Engineer: The target is a DUF5666 domain-containing protein from Xanthomonadaceae: MALAVAGCATTAGAPLAAGAQAAVEGTVVSVDTQPWTYDGHAVVEIDTRGHGRMAVHLPARWNLCKAPPVEVEALAVGMPVRAVGTVGAEGEMMVCESETHRLVPVD

The starting nanobody is: QLQLVESGGGLVQAGGSMRLSCAASGFTSIYGMGWHRQAPGKQRELVAKIADDRTDYDDSVKGRFTISRDNTKNTVYLQMNSLKVEDTAVYYCAATGLSDGRWIYYWGQGTQVTVSS

Predicted complex (target, then binder):
């Protein structure tokens, strides 16, 4: 029955356009956290369902973003997550522009 | 071209007040602005930020510092009252937003604030 929902396959096949708002799900591959780097963010790579590997840029605890802070210390490799953000350059997403942007564990 | 133009730093006596300002230009849009500081021997830390109507402050400055924004000029201000010697630092204006379709964090050159006892 799973693949009878072919709508998921057609949705998963759509490319993410730069500048678009998007939500993706995937598994954490790496977490690079500097609590307050000169850039003010952390980078979490996730293997997404349907969009390949994406680098998700997260505001560190001390940031200038509209999005709420992400508790990056709670993220671990292998963790399933959902990320909402602005699609950037190839393979990038930024959690910042909107108060609805986030990266959260999923169960 | 992107610019953050800072003004207002200098020497001030403990208990005194100082106002910093920072004007941003070259951004297509600005998501947030704020002030960081770096004291000698310490990491740079966020002091205050403003995004839309939401503000946040480091605990060490709450009640003494006020951040505000002039939305018509993309300018942010930091009013610093009841200054203490431990507020001595280089203060950096920062902004995040879009420039020519690219998402960026951008820093000013910094201005020294020195609080003497």
């Amino acid at each position: 029955m799973a693949l009878a929902v072919a709508g998921c396959a057609t949705t998963a096949g759509a490319p993410l356009a730069a500048g678009a708002q998007a939500a993706v799900e995937g598994t954490v591959v790496s977490v690079d956290t500097q609590p307050w780097t000169y850039d003010g963010h952390a980078v979490v790579e996730i293997d997404t369902r349907g969009h390949g590997r994406m680098a998700v840029h997260l505001p560190a605890r001390w940031n200038l973003c509209k999005a709420p802070p992400v508790e990056v210390e709670a993220l671990a490799v292998g963790m399933p997550v959902r990320a909402v953000g602005t699609v950037g350059a190839e393979g990038e997403m930024m959690v910042c522009e909107s108060e609805t942007h986030r990266l959260v564990p999923v169960d | 071209q992107l610019q953050l133009v800072e003004s207002g730093g200098g020497l001030v006596q403990a208990g005194g007040s100082m106002r910093l300002s920072c004007a941003a230009s070259g951004f297509t849009s600005i998501y947030g602005m704020g002030w960081h500081r770096q004291a000698p021997g310490k990491q740079r830390e966020l002091v205050a930020k403003i995004a839309d109507d939401r503000t946040d402050y480091d605990d060490s400055v709450k009640g003494r510092f006020t951040i505000s924004r002039d939305n018509t000029k993309n300018t942010v201000y930091l009013q610093m009252n009841s200054l203490k010697v431990e507020d001595t630092a280089v203060y950096y204006c920062a902004a995040t937003g879009l420039s020519d379709g690219r998402w960026i964090y951008y820093w000013g050159q910094g201005t020294q604030v020195t609080v003497s006892s």

Which site are we looking at?

Analyst: It combines target loops around His41, Trp62 to Lys66 and Cys96 to Glu99 with strands carrying His57, Thr86 to Ala89 and Glu92 to Met94. Every structure and outcome here is predicted, with nothing measured. Numbering is sequential along each chain, and substitutions are always in the binder.

Engineer: Would ordering Y31R, M33V and Y105F give me a better binder?

Analyst: No, a worse one is predicted. These change CDR1 and remove a hydroxyl from CDR3. Neither this design nor the start docks reliably, so contacts cannot explain it.

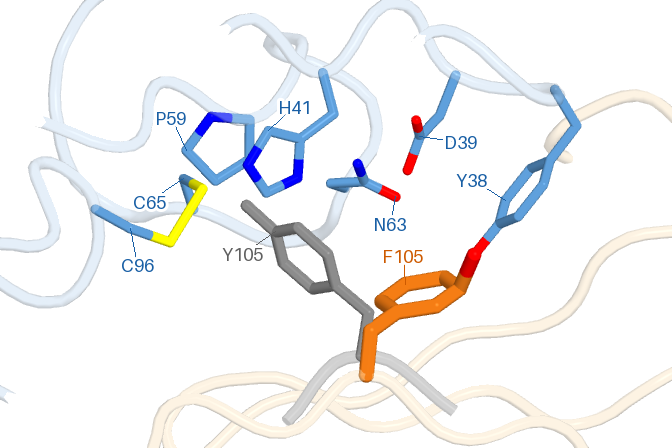
Y105F, with the old side chain gray, the new one orange and target residues, including Tyr38, Asp39 and His41, blue. Dashes in these pictures mark polar contacts in a single prediction; the text goes by what most predictions agree on, which may be fewer bonds.

Engineer: Does D52R cost us any binding?

Analyst: Yes, predicted binding drops. This reverses a CDR2 charge, so the acid may be useful, though the pose remains uncertain.

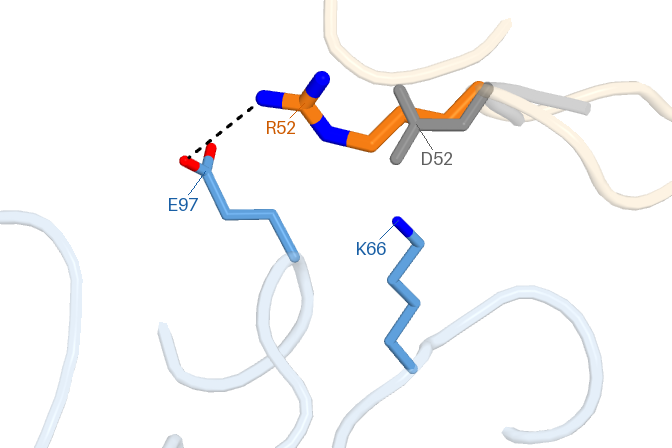
D52R near target Lys66 and Glu97, with the old binder overlaid on the new pose.

Engineer: Is T28I with W103F harmful or helpful?

Analyst: Harmful, by prediction. CDR1 gains a hydrophobic side chain and a CDR3 ring shrinks, but without a settled pose I cannot say why that hurts.

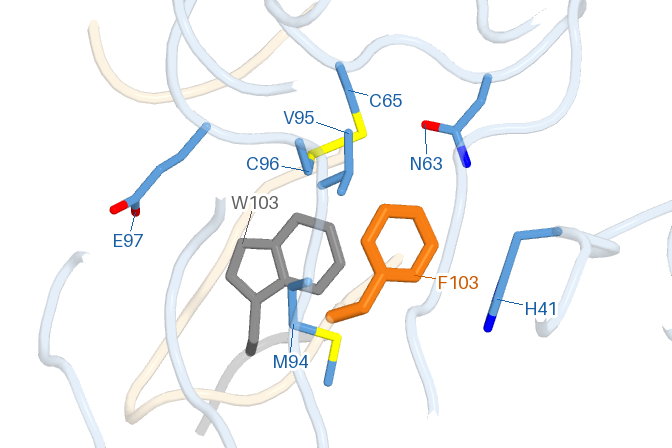
W103F near target His41, Cys65 and Met94.

Engineer: Would G32K with D52N improve on the start?

Analyst: No, it is expected to bind worse. CDR1 trades a flexible glycine for lysine and CDR2 loses an acid, with docking still unresolved.

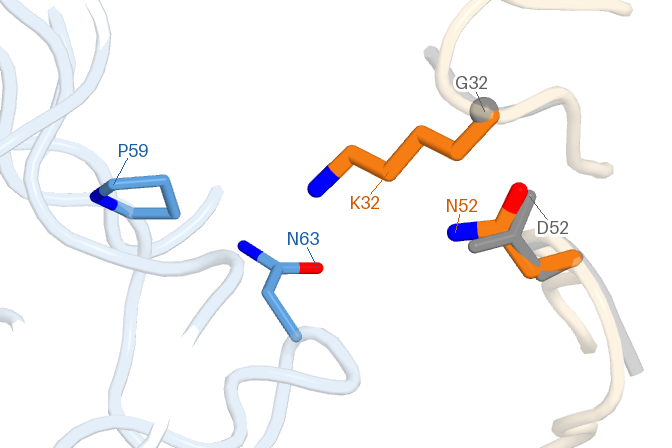
G32K and D52N near target Pro59 and Asn63, with the old binder overlaid on the new pose.

Engineer: Do G32W, Y57Q and D58K cost us anything?

Analyst: Yes, modelled binding falls. They add bulk to CDR1 while removing a ring and reversing a charge in CDR2. There are no dependable contacts to interpret.

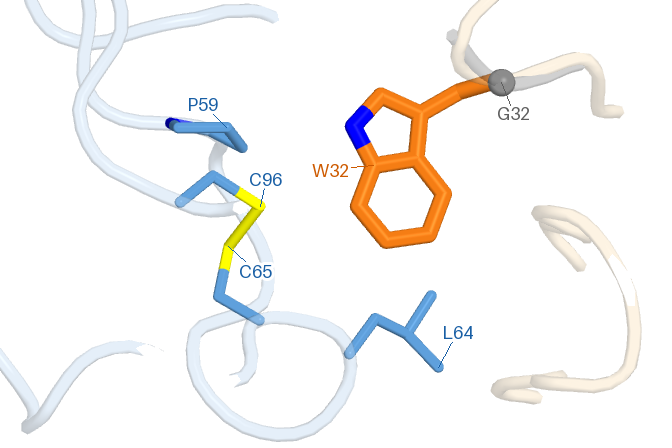
G32W near target Pro59, Leu64 and Cys65, with the old binder overlaid on the new pose.

Engineer: Are R54N, A94V and Y105A harmful or helpful?

Analyst: Harmful, the prediction suggests. CDR2 loses a positive charge, while CDR3 gains a branched side chain and loses a ring. Placement is again uncertain, and the start remains our baseline.

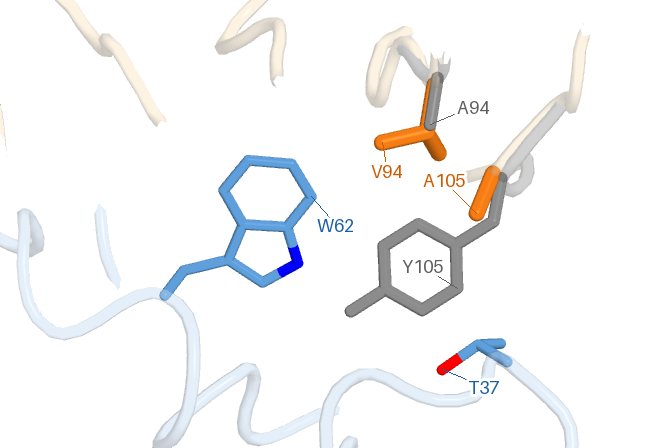
Y105A and A94V near target Thr37 and Trp62, with the old binder overlaid on the new pose.

Engineer: Would ordering A51Y give me a better binder?

Analyst: Yes, a better one is predicted, and it becomes the baseline. The binder now takes a defined pose, with Tyr51 in CDR2 against target Glu97. The ring plausibly supplies a contact surface that alanine is too short to offer.

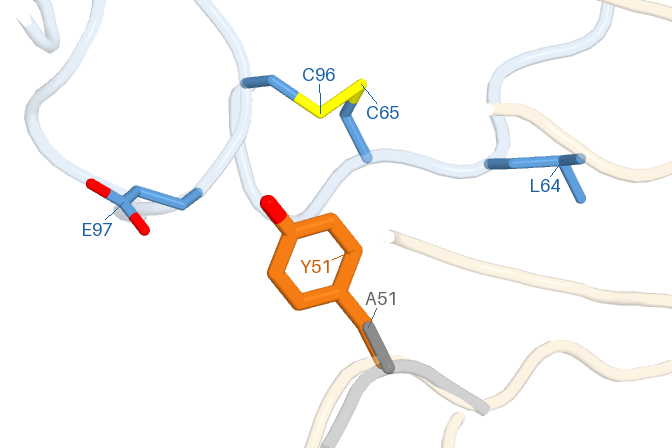
A51Y near target Leu64, Cys96 and Glu97, with the old binder overlaid on the new pose.

Engineer: Does R54W with Y106L cost us binding?

Analyst: No, predicted binding gains greatly, and both carry forward. In CDR2, Arg54 lies against target Lys66, pairing two positive charges; tryptophan keeps the contact without that repulsion. Neither residue at binder position 106 steadily touches the target.

Nearby in CDR3, Trp103 gains target Cys65 and Cys96, and Tyr105 trades packing on target Gly40 for Trp62. Either charge relief or a resettled CDR3 could account for the gain.

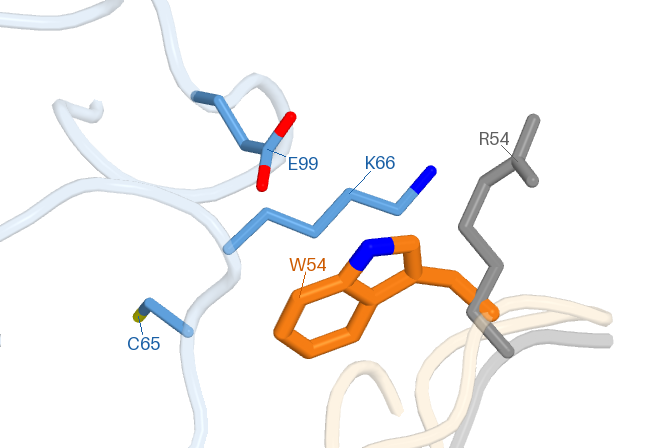
R54W near target Cys65, Lys66 and Glu99.

Engineer: Is Y31D with Y105W harmful or helpful?

Analyst: Very harmful, as modelled. Binder Tyr31 rests on target Met94, whereas aspartate finds no lasting partner. Binder Tyr105 contacts target His41, Ala60, Trp62 and Leu64 and hydrogen-bonds to the Trp62 backbone. Tryptophan adds target Asn63 but loses His41, Ala60 and that bond. New contacts elsewhere apparently do not compensate, though either substitution could be responsible.

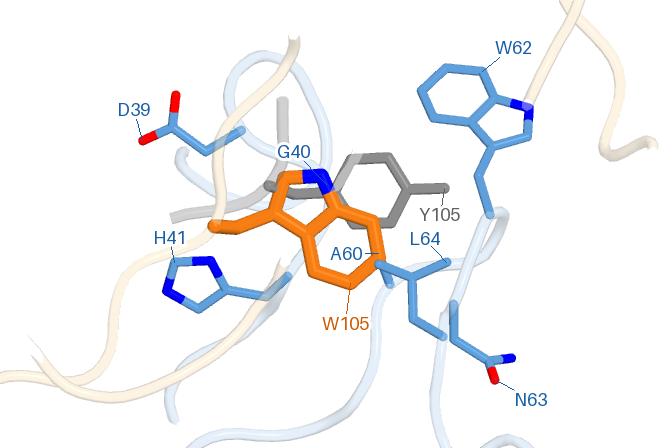
Y105W near target His41, Ala60, Trp62 and Leu64.

Engineer: Would Y31T, K49R and I104F improve on the baseline?

Analyst: No, expect a far worse binder. Its Arg49 reproduces lysine's contacts with target Asn63, Leu64 and Cys65, and position 104 still only grazes target His41. Binder residue 31 moves from target Met94 to Glu97. The pose also shifts, separating binder Thr96 and Trp103 from target His41, so preserved local contacts can conceal losses elsewhere.

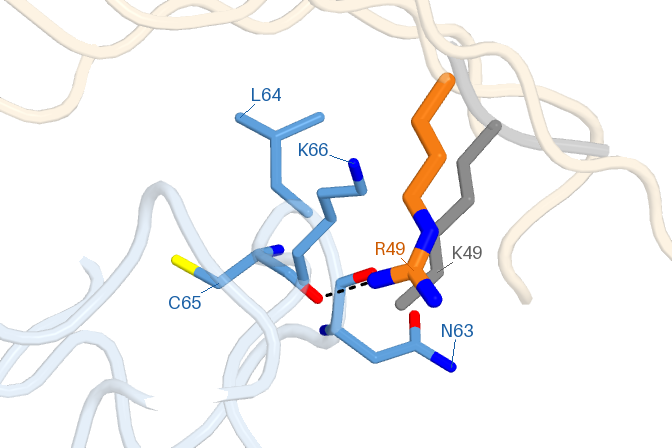
K49R near target Asn63, Leu64 and Cys65.

Engineer: Do A94W, T96Y and W103L cost us anything?

Analyst: Yes, much of the predicted binding, along with any reliable pose. In the baseline, Ala94 brushes target Leu64, Thr96 hydrogen-bonds to target His41, and Trp103 lies against target His41, His57, Cys65, Met94 and Cys96. Enlarging two small residues while removing that broad ring probably disrupts how CDR3 fits.

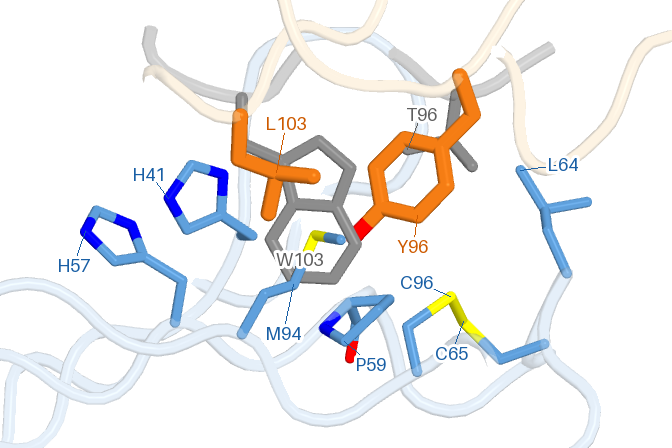
W103L and T96Y near target His41, His57 and Met94.

Engineer: Is W103F with Y105L harmful or helpful?

Analyst: Strongly harmful, in the prediction. Binder Phe103 keeps target His57 and Met94, exchanging tryptophan's other partners for Thr86, Val87, Gly88, Glu92 and Met93 on the target's strands. Binder Leu105 only skims the surface tyrosine covers and loses the backbone bond to target Trp62. That makes Y105L the likelier cause, although it is not isolated.

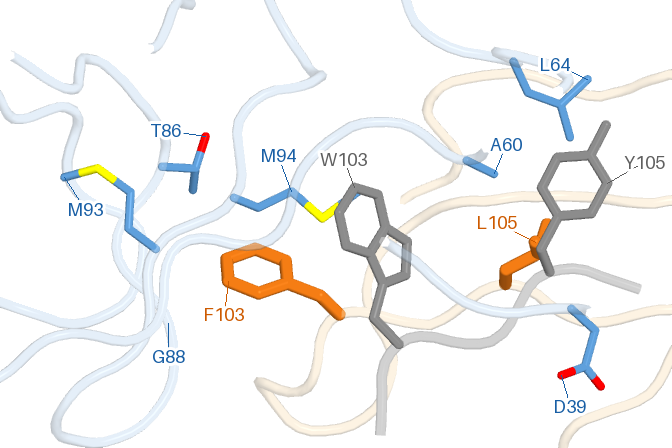
W103F and Y105L near target Ala60, Leu64, Thr86 and Met94.

Engineer: Would ordering W54R, W103F and I104P give me a better binder?

Analyst: Yes, a better one is predicted, and all three enter the baseline. Binder Phe103 again moves onto the strands, this time with Tyr105 retained. Pro104, like isoleucine, hardly meets target His41, but may stiffen CDR3, whose Gly101 gains a backbone hydrogen bond with target Ala89.

The restored Arg54 sits by target Lys66 again, but now forms a salt bridge with target Glu99, possibly offsetting the repulsion. Some contacts go, including binder Tyr51 on target Glu97, and no single substitution can take the credit.

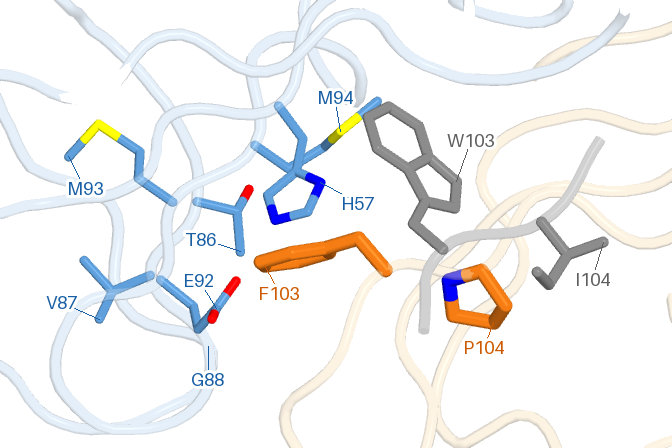
W103F and I104P near target His57, Thr86, Gly88 and Met94.

Engineer: Does A94F with Y105S cost us binding?

Analyst: Yes, the computed loss is large. Binder Ser105 hydrogen-bonds to target His41 but gives up tyrosine's packing on target Gly40, His41, Ala60 and Leu64, plus its backbone bond. Binder Phe94 makes no stable contact where alanine brushes target Leu64, and binder Thr96 loses its hydrogen bond. A small polar group seems a poor replacement for the ring, though Phe94 may contribute.

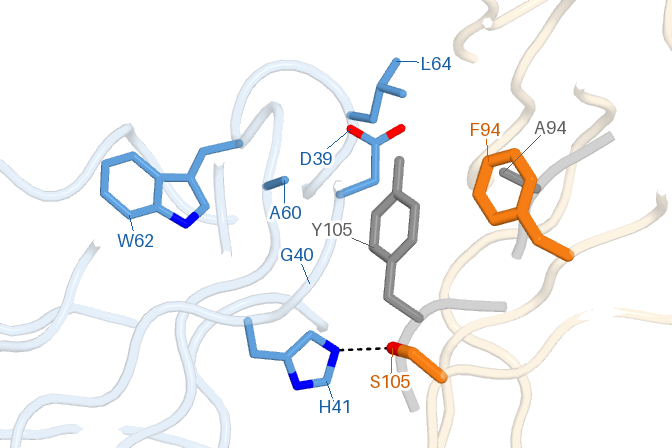
Y105S and A94F near target Gly40, His41, Ala60 and Leu64.

Engineer: Is D52W with F103Y harmful or helpful?

Analyst: Very harmful by prediction, and docking becomes uncertain. Replacing binder Asp52 removes a salt bridge with target Lys66, while tyrosine adds a hydroxyl to a ring closely surrounded by the target's strands. Either could matter, though the result fits the earlier loss with D52R alone.

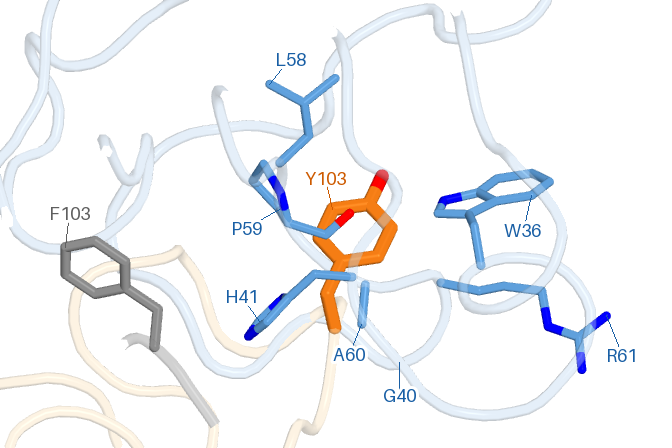
F103Y near target Trp36, His41 and Pro59, with the variant overlaid on the earlier design's pose.

Engineer: Would T96E improve on the baseline?

Analyst: No, it is predicted to bind worse. Glutamate keeps threonine's hydrogen bond to target His41, adds one to the target's Leu64 backbone, and packs against target Leu64 and Cys96. These contacts do not explain the loss; the cost of partly burying a charge might.

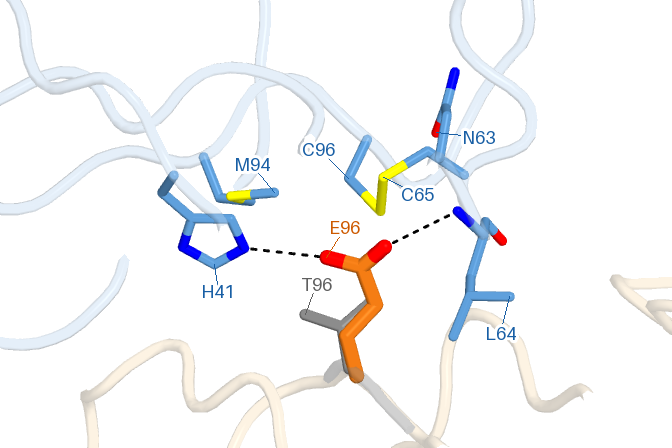
T96E near target His41, Leu64 and Cys96.

Engineer: Does A95I cost us anything?

Analyst: Yes, modelled binding falls sharply. Binder Ala95 only grazes target Leu64, yet isoleucine leaves no dependable pose. The base of CDR3 may lack room for a bulky, branched side chain.

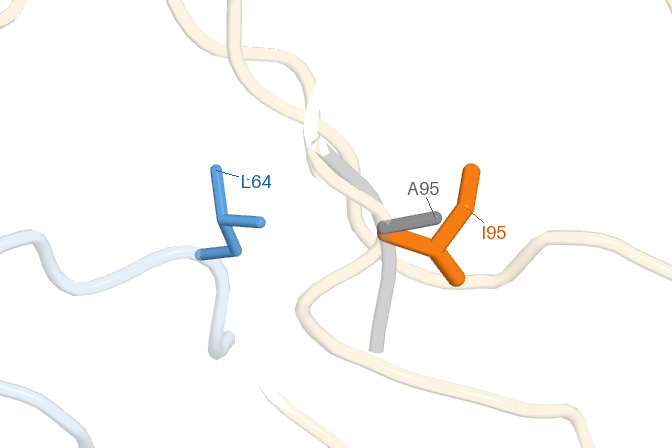
A95I near target Leu64, with the variant overlaid on the earlier design's pose.

Engineer: Which design is best overall?

Analyst: The one carrying A51Y, W103F, I104P and Y106L, with position 54 back at arginine. It is predicted to bind far better than the start, with a confidently modelled interface: QLQLVESGGGLVQAGGSMRLSCAASGFTSIYGMGWHRQAPGKQRELVAKIYDDRTDYDDSVKGRFTISRDNTKNTVYLQMNSLKVEDTAVYYCAATGLSDGRFPYLWGQGTQVTVSS

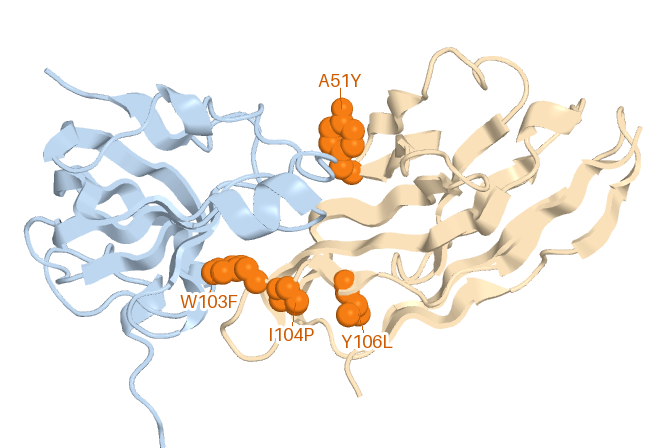
The final complex, with the target pale blue, the binder pale orange and side chains differing from the start as orange spheres.

Engineer: What does this target want from a binder?

Analyst: The predictions favor two aromatic anchors in CDR3. Phe103 fits the target's strands around His57 and Met94, though it succeeds only alongside Pro104 and Arg54. Tyr105 covers target His41, Ala60 and Leu64 while bonding to the Trp62 backbone, and every design replacing it fares worse, always with other substitutions present. Neutral Thr96 suits target His41, and binder Arg102 pairs with target Glu92.

In CDR2, they favor Tyr51 and acidic Asp52 against target Lys66, with Lys49 reaching the target's Asn63 backbone and Arg54 its Glu99. Binder Tyr31 covers target Cys96 and Glu97, while framework His36, Arg44 and Trp107 surround target Trp62.

They argue against bulk at binder position 95, a negative charge at 96 and losing the acid at 52. Less certainly, since those substitutions come in groups, they also disfavor enlarging the binder's Ala94 or replacing its Tyr31 or Gly32.